# Designing a nanobody against a Paenibacillus alvei transglycosylase

The target is a transglycosylase from Paenibacillus alvei, or possibly one domain of it.

Target sequence: MNCTCNQCKHEFDIDVQSRVLFDDVEEMYFTCPKCSEHYRVTVSNTDIRKKIKQIQKATADGNVNRMKKLKKQVNKMVEDLKEEVKNHG

Starting nanobody, numbered sequentially rather than by an antibody scheme: EVQLQASGGGLVQPGGSLRLSCAASGIIAIAIFRSWYRQAPGKQREVVATIEDGGDAEYQDSVEGRFTISRDMAKNTVYLQMNSLKPEDTAVYFCNALILWFGIQDYWGQGTQVTVSS

All structures and outcomes here come from computation, not from measurement.

1. Q: How should the variant with I27V, S35L, I51T and I104S rank against the starting design in predicted binding? A: Far below it. No reliable pose emerges. Binder Ile104 had rested against target Lys71 and Val74, so a small, polar serine may remove useful packing, though any of the substitutions could contribute.

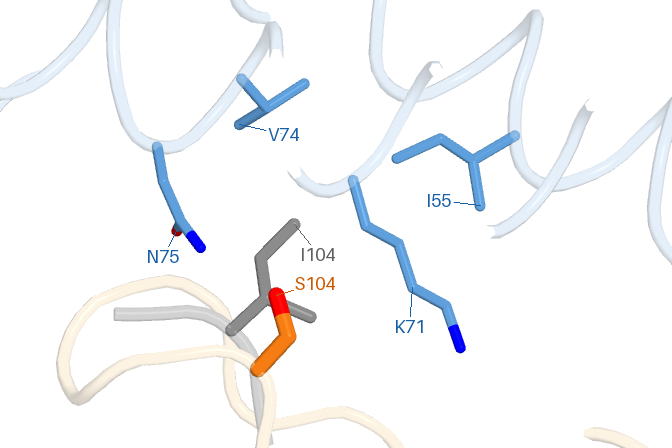
I104S laid onto the earlier pose near target Ile55, Lys71, Val74 and Asn75, with the old side chain gray, the new one orange and target residues blue. Here and below, any dashes link polar atoms that lie close in one sampled model; the discussion ignores those that don't recur across predictions.

2. Q: Is combining T50R, I51S, E58R and L98T deleterious to predicted binding? A: Yes, severely. The nanobody cannot be placed with confidence. Its Thr50 had hydrogen-bonded to target Gln56, and its Glu58 lay against Gln56 and Ala60. Arginines may be too bulky or too positive for this lysine-rich helix.

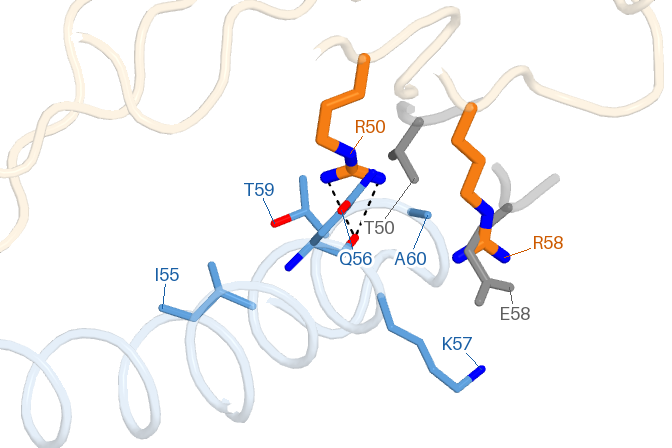
T50R and E58R near target Gln56, Lys57, Thr59 and Ala60.

3. Q: True or false: I30A, I32R, D56T and W101G together strengthen predicted binding. A: False; it gets far weaker. No convincing complex forms. Binder Ile30 had covered target Val16 and Met28, binder Trp101 a neighboring hydrophobic patch, and binder Asp56 had paired with target Lys53. Giving up all of these at once may be too costly.

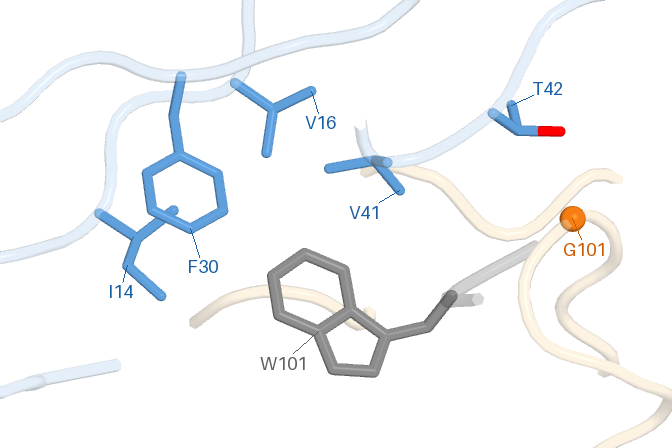
W101G laid onto the earlier pose, with target Ile14, Val16, Phe30 and Val41.

4. Q: Does combining I27V, I32F, L100F and D106S raise predicted binding? A: It doesn't; it lowers it. Binder Phe100 reaches target Val78, but Ser106 cannot keep the salt bridge to target Lys71. Binder Phe33 also shifts from target Ile55 and Thr59 toward Lys53. New hydrogen bonds elsewhere apparently fail to compensate.

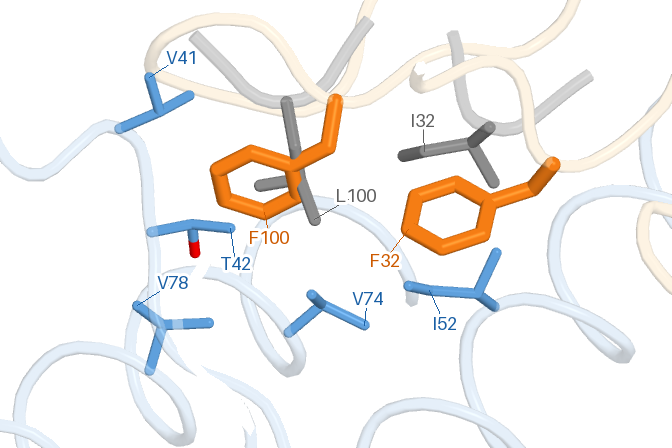
L100F and I32F near target Thr42, Ile52 and Val78.

5. Q: Do G26I, T50Q, A57S and L100N together help or hurt predicted binding? A: They hurt badly. The model finds no dependable pose. Glutamine may fit poorly where binder Thr50 met target Gln56 and Thr59, while asparagine replaces the hydrophobic Leu100 that leaned on target Thr42.

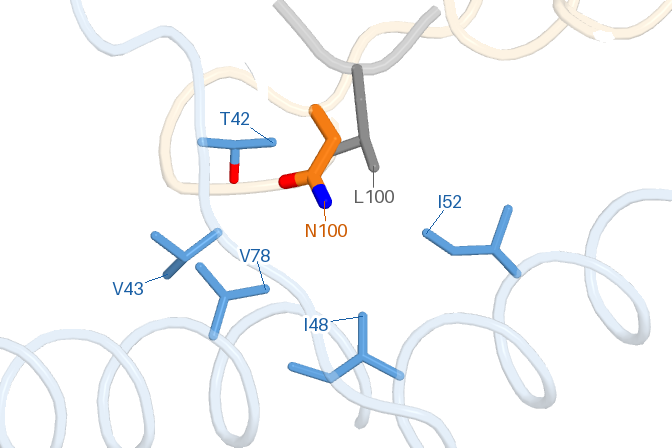
L100N among target Thr42, Val43, Ile48, Ile52 and Val78.

6. Q: Where does W101G alone rank against the running best, still the starting design? A: Below it in predicted binding. The tryptophan had covered target Ile14, Phe30 and Val41, a hydrophobic patch that glycine has no side chain to fill. Neighboring binder Phe102 also loses its packing and its backbone hydrogen bond with target Val41, suggesting that the tryptophan supports this arrangement of the CDR3 loop.

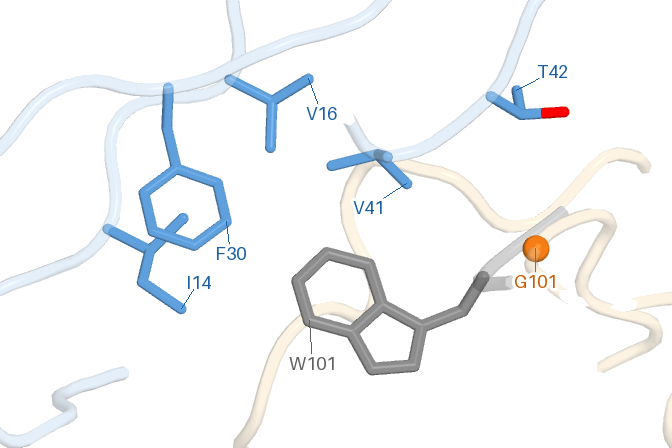
W101G beside target Ile14, Phe30, Val41 and Thr42.

7. Q: Is E58L deleterious to predicted binding? A: No; it is advantageous. In the binder's CDR2 loop, leucine keeps the contacts with target Gln56 and Ala60 and adds Lys57. The glutamate had formed no salt bridge, so a nonpolar side chain probably makes better use of the alanine and the lysine's hydrocarbon stem. E58L is carried forward.

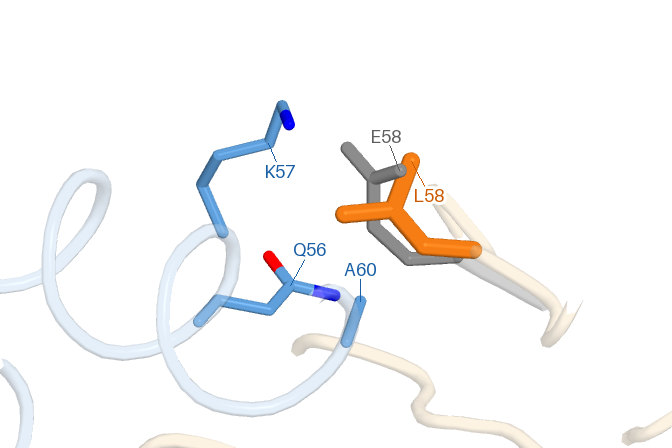
E58L beside target Gln56, Lys57 and Ala60.

8. Q: True or false: I27W, I30Y, I51S and D106E together strengthen modelled binding. A: False; it gets much weaker. Binder Trp27 still meets target Met1, and Glu106 preserves the salt bridge to target Lys71. However, binder Tyr30 loses target Met28, and binder Thr50 loses its hydrogen bond to Gln56 and contact with Thr59. A disturbed CDR2 fit may be part of the cost.

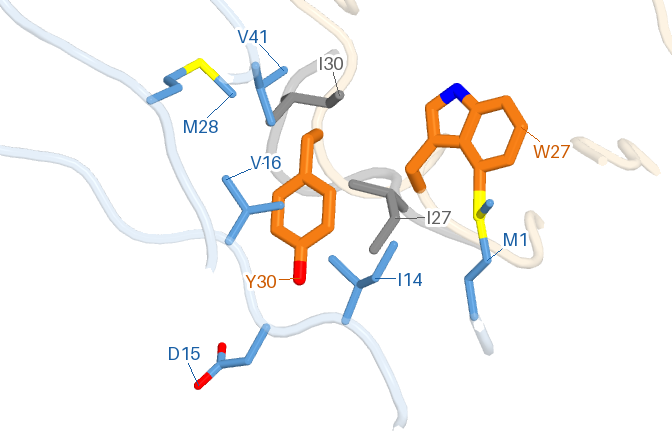
I30Y and I27W near target Met1, Val16 and Met28.

9. Q: Does combining E52D, W101L, G103R and I104L raise predicted binding? A: It doesn't; binding is about flat. Binder Asp52 drops the salt bridge to target Lys53, and Leu101 leaves most of the tryptophan's patch. Binder Leu104 holds target Lys71 and Val74, while binder Leu100 gains Val78. The contacts don't explain why the losses cost so little. The running best stays.

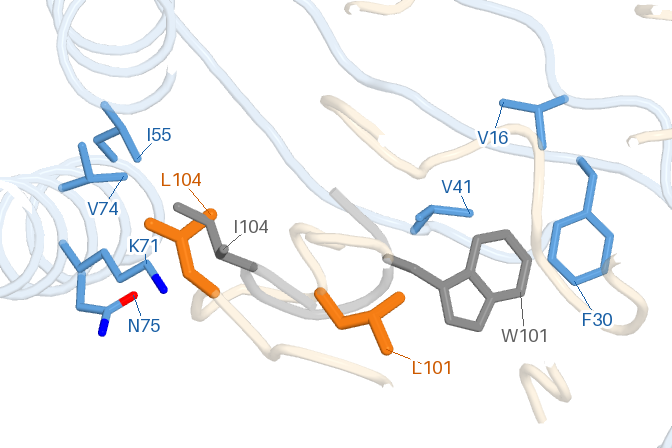
I104L and W101L with target Phe30, Val41, Lys71 and Val74.

10. Q: Does F102D help or hurt predicted binding? A: It hurts. The binder's phenylalanine had lain against target Phe30, Arg40 and Val41. Aspartate keeps the backbone hydrogen bond to Val41 and gains a salt bridge to target Lys82, but sits near the like-charged Glu79. Binder Trp101 also loses target Met1 and Ile14. Here the new charge pair seems insufficient compensation.

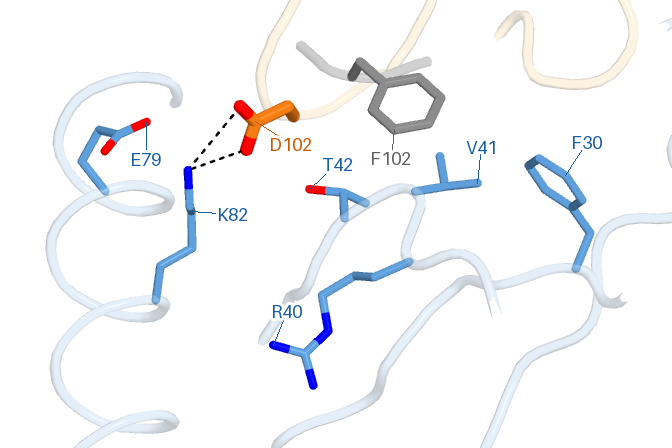
F102D near target Phe30, Arg40, Val41, Glu79 and Lys82.

11. Q: How should the variant with I32R, E52D, W101G and F102D rank against the running best? A: Above it in predicted binding. Binder Gly101 makes a backbone hydrogen bond to target Thr42, while binder Asp102 and Asp52 pair with Lys82 and Lys53, respectively. Binder Arg32 maintains contact with target Ile52, joined by binder Phe33 and Leu100. W101G and F102D each hurt alone, so context matters: perhaps glycine lets the loop settle around the new salt bridge. All four substitutions are carried forward.

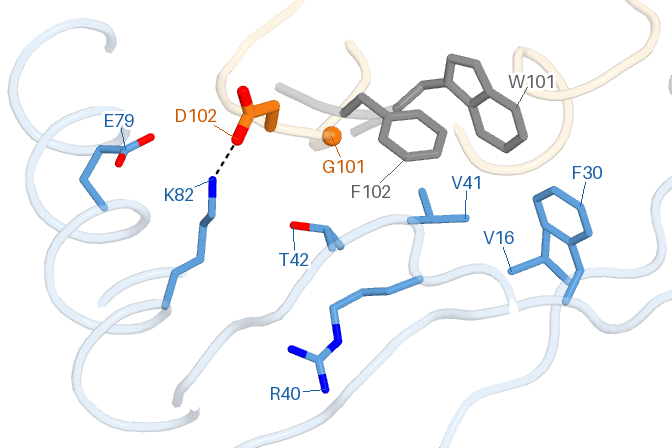
W101G and F102D near target Val41, Thr42, Glu79 and Lys82.

12. Q: Is combining S35A, D52L, L100K and D102T deleterious to computed binding? A: Yes, strongly. The nanobody adopts a different pose, with its Leu52 on target Phe30 and Tyr39 and its Lys100 on Met28. The replaced aspartates had paired with target Lys53 and Lys82, and may have helped fix the earlier orientation.

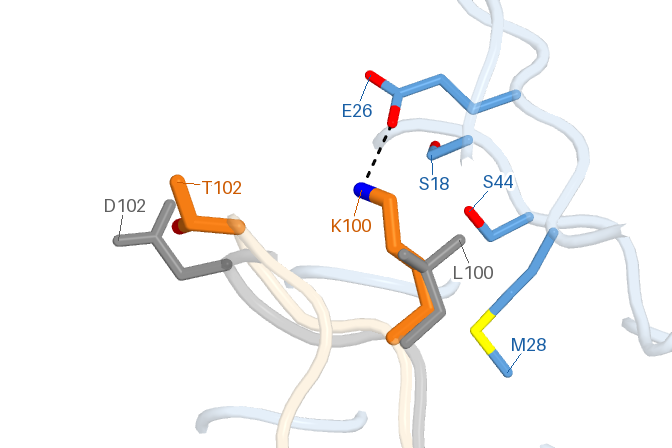
L100K and D102T, with the old binder laid onto this variant's pose near target Ser18, Glu26, Met28 and Ser44.

13. Q: True or false: L98M strengthens predicted binding. A: False; it is essentially unchanged. Binder Leu98 only grazed target Ile55 and Lys71. Methionine reaches target Ile52, but binder Phe33 loses that same contact, so the exchange may simply cancel out. Leucine stays.

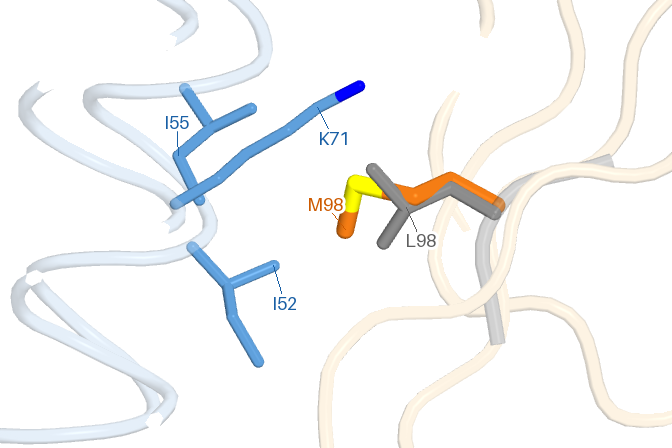
L98M near target Ile52, Ile55 and Lys71.

14. Q: Does combining I30Y, L58H, L100I and D106Y raise predicted binding? A: It doesn't; it lowers it sharply. No trustworthy pose remains. Tyrosine cannot reproduce binder Asp106's salt bridge to target Lys71, and isoleucine's earlier branching may fit poorly where binder Leu100 met target Thr42, Ile52 and Val78. The other substitutions also alter packing residues, so no single cause stands out.

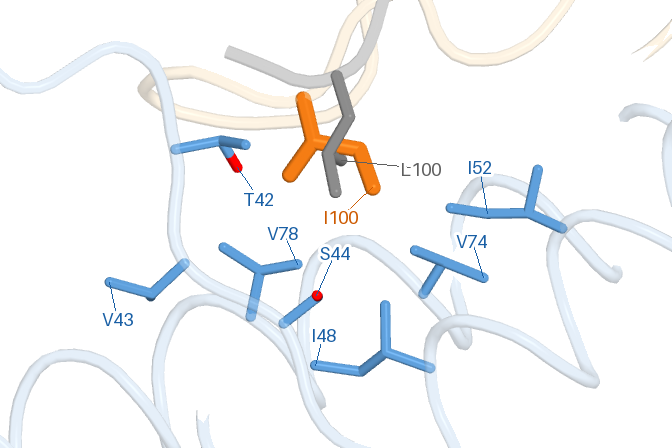
L100I among target Thr42, Ile48, Ile52 and Val78.

15. Q: Does D56E help or hurt predicted binding? A: Neither. The longer side chain loses the salt bridge to target Lys53, while the backbone hydrogen bond to target Gln56 survives. Binder Asp52 still pairs with that lysine, which may make a second acidic partner dispensable. The substitution is not kept.

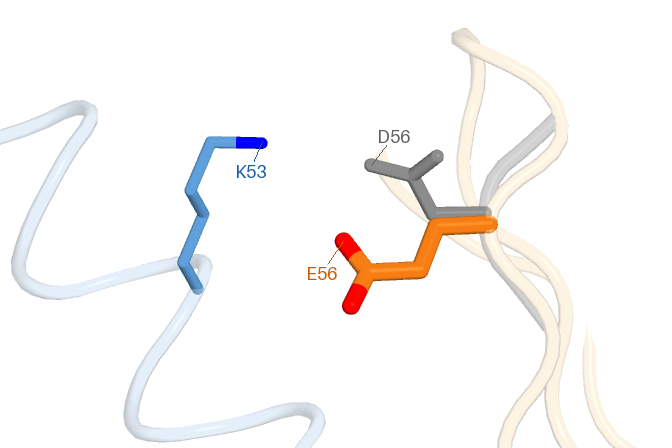
D56E beside target Lys53.

16. Q: Where does the variant with I30A, A31I, G103R and I104L rank against the running best? A: Above it in predicted binding. Binder Ala30 gives up most of its predecessor's packing, but binder Ala29 takes over target Val16, and binder Asp102 adds a backbone hydrogen bond to Lys82. Leu104 retains target Lys71, Val74 and Asn75 while losing Ile55. The binder's Ile31 and Arg103 make little or no contact, so the gain may reflect loop shape. All four substitutions are carried forward.

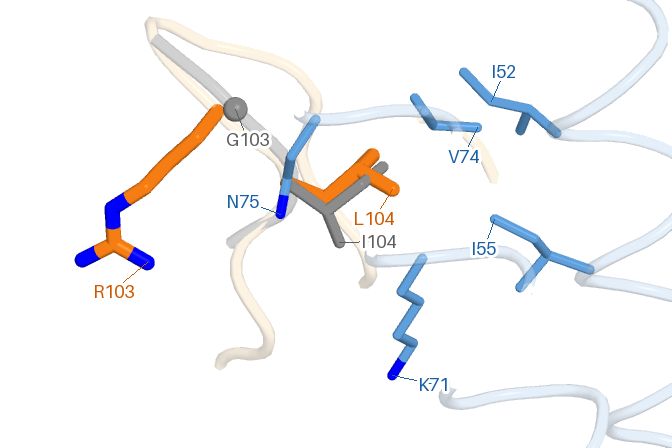
I104L and G103R near target Ile55, Lys71, Val74 and Asn75.

17. Q: Is combining R32W, I51L, Y59I and D102R deleterious to predicted binding? A: Yes, it is. Binder Trp32 adds contact with target Arg49, but Arg102 loses the salt bridge to target Lys82, keeping only the backbone hydrogen bond. Reversing the charge beside that lysine plausibly outweighs the added packing.

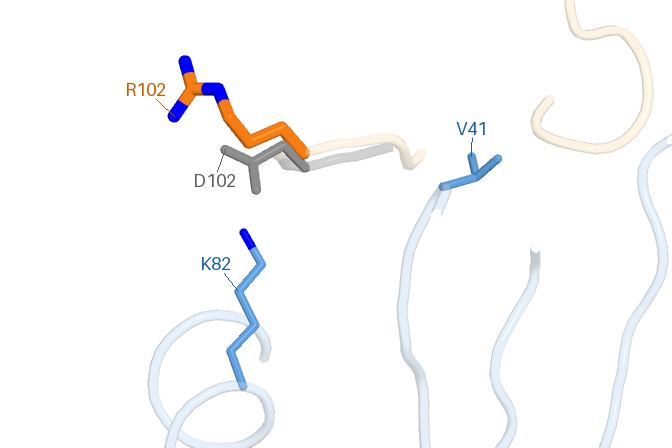
D102R near target Val41 and Lys82.

18. Q: True or false: G101L strengthens modelled binding. A: False; it stays about the same. The hydrogen bond to target Thr42 uses the binder's backbone, so leucine preserves it, but its side chain finds no new packing. Binder Asp102 loses both its backbone bond to target Lys82 and its unfavorable closeness to Glu79, possibly an even trade. Glycine stays.

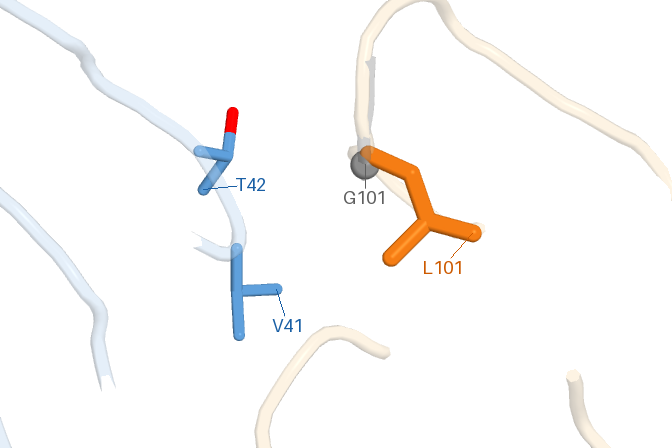
G101L beside target Val41 and Thr42.

19. Q: Does combining I27A, F33H, T50V and L104Y raise predicted binding? A: It doesn't; it lowers it greatly. The binder's placement becomes uncertain. Its Phe33 had spanned target Ile52, Ile55, Gln56 and Thr59, which the more polar histidine may cover poorly. Valine lacks the hydroxyl that binder Thr50 offered Gln56, and tyrosine may crowd target Lys71 and Val74.

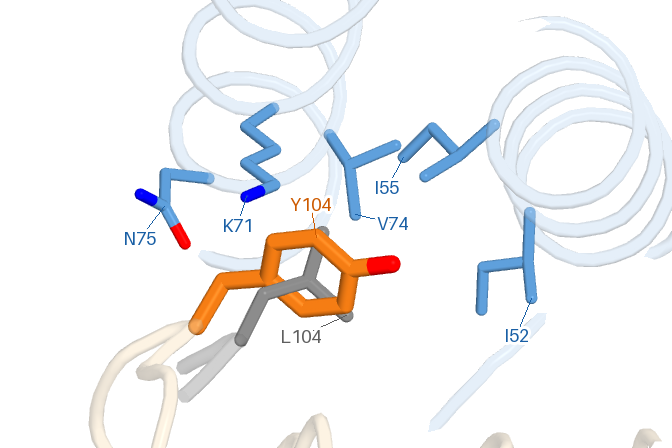
L104Y near target Ile55, Lys71, Val74 and Asn75.

The overall best is variant 16, with a confidently modelled interface and predicted binding far better than the starting design's. It carries I30A, A31I, I32R, E52D, E58L, W101G, F102D, G103R and I104L.

Final sequence: EVQLQASGGGLVQPGGSLRLSCAASGIIAAIRFRSWYRQAPGKQREVVATIDDGGDALYQDSVEGRFTISRDMAKNTVYLQMNSLKPEDTAVYFCNALILGDRLQDYWGQGTQVTVSS

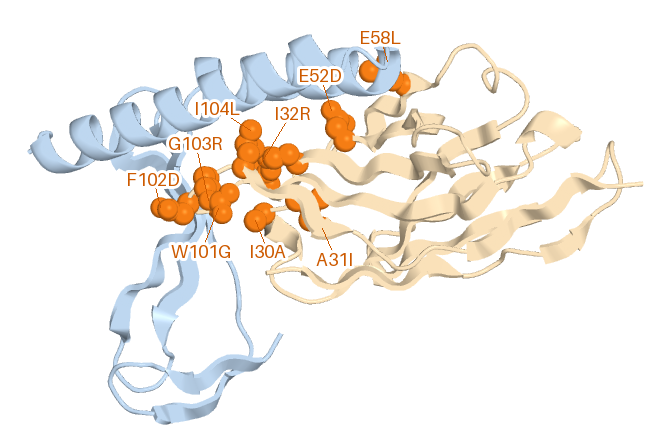
The final complex, with the target pale blue, the binder pale orange and side chains that differ from the start as orange spheres.

The predictions favor a binder that covers the target helix from Ile52 to Ala60 with an aromatic side chain at binder position 33, a small hydrogen-bonding one at 50, and nonpolar ones at 47 and 58. Leucine at 58 is the only gain isolated by a single substitution. Acidic residues at binder positions 52 and 56 meet target Lys53, although the salt bridge from 56 appears dispensable.

In CDR3, they favor leucine at 100 against target Thr42, an aliphatic side chain at 104 against target Lys71 and Val74, and aspartates at 102 and 106 facing target Lys82 and Lys71. Binder positions 101 and 102 are best considered together: removing either aromatic residue alone weakens predicted binding, yet the best design has neither, and accepts glycine or leucine at 101.

The predictions disfavor variants that replace binder Thr50, Leu100 or Asp106, take the negative charge back out of position 102, or put serine or tyrosine at 104. Each of those changes comes with other substitutions, so they are cautions rather than isolated effects.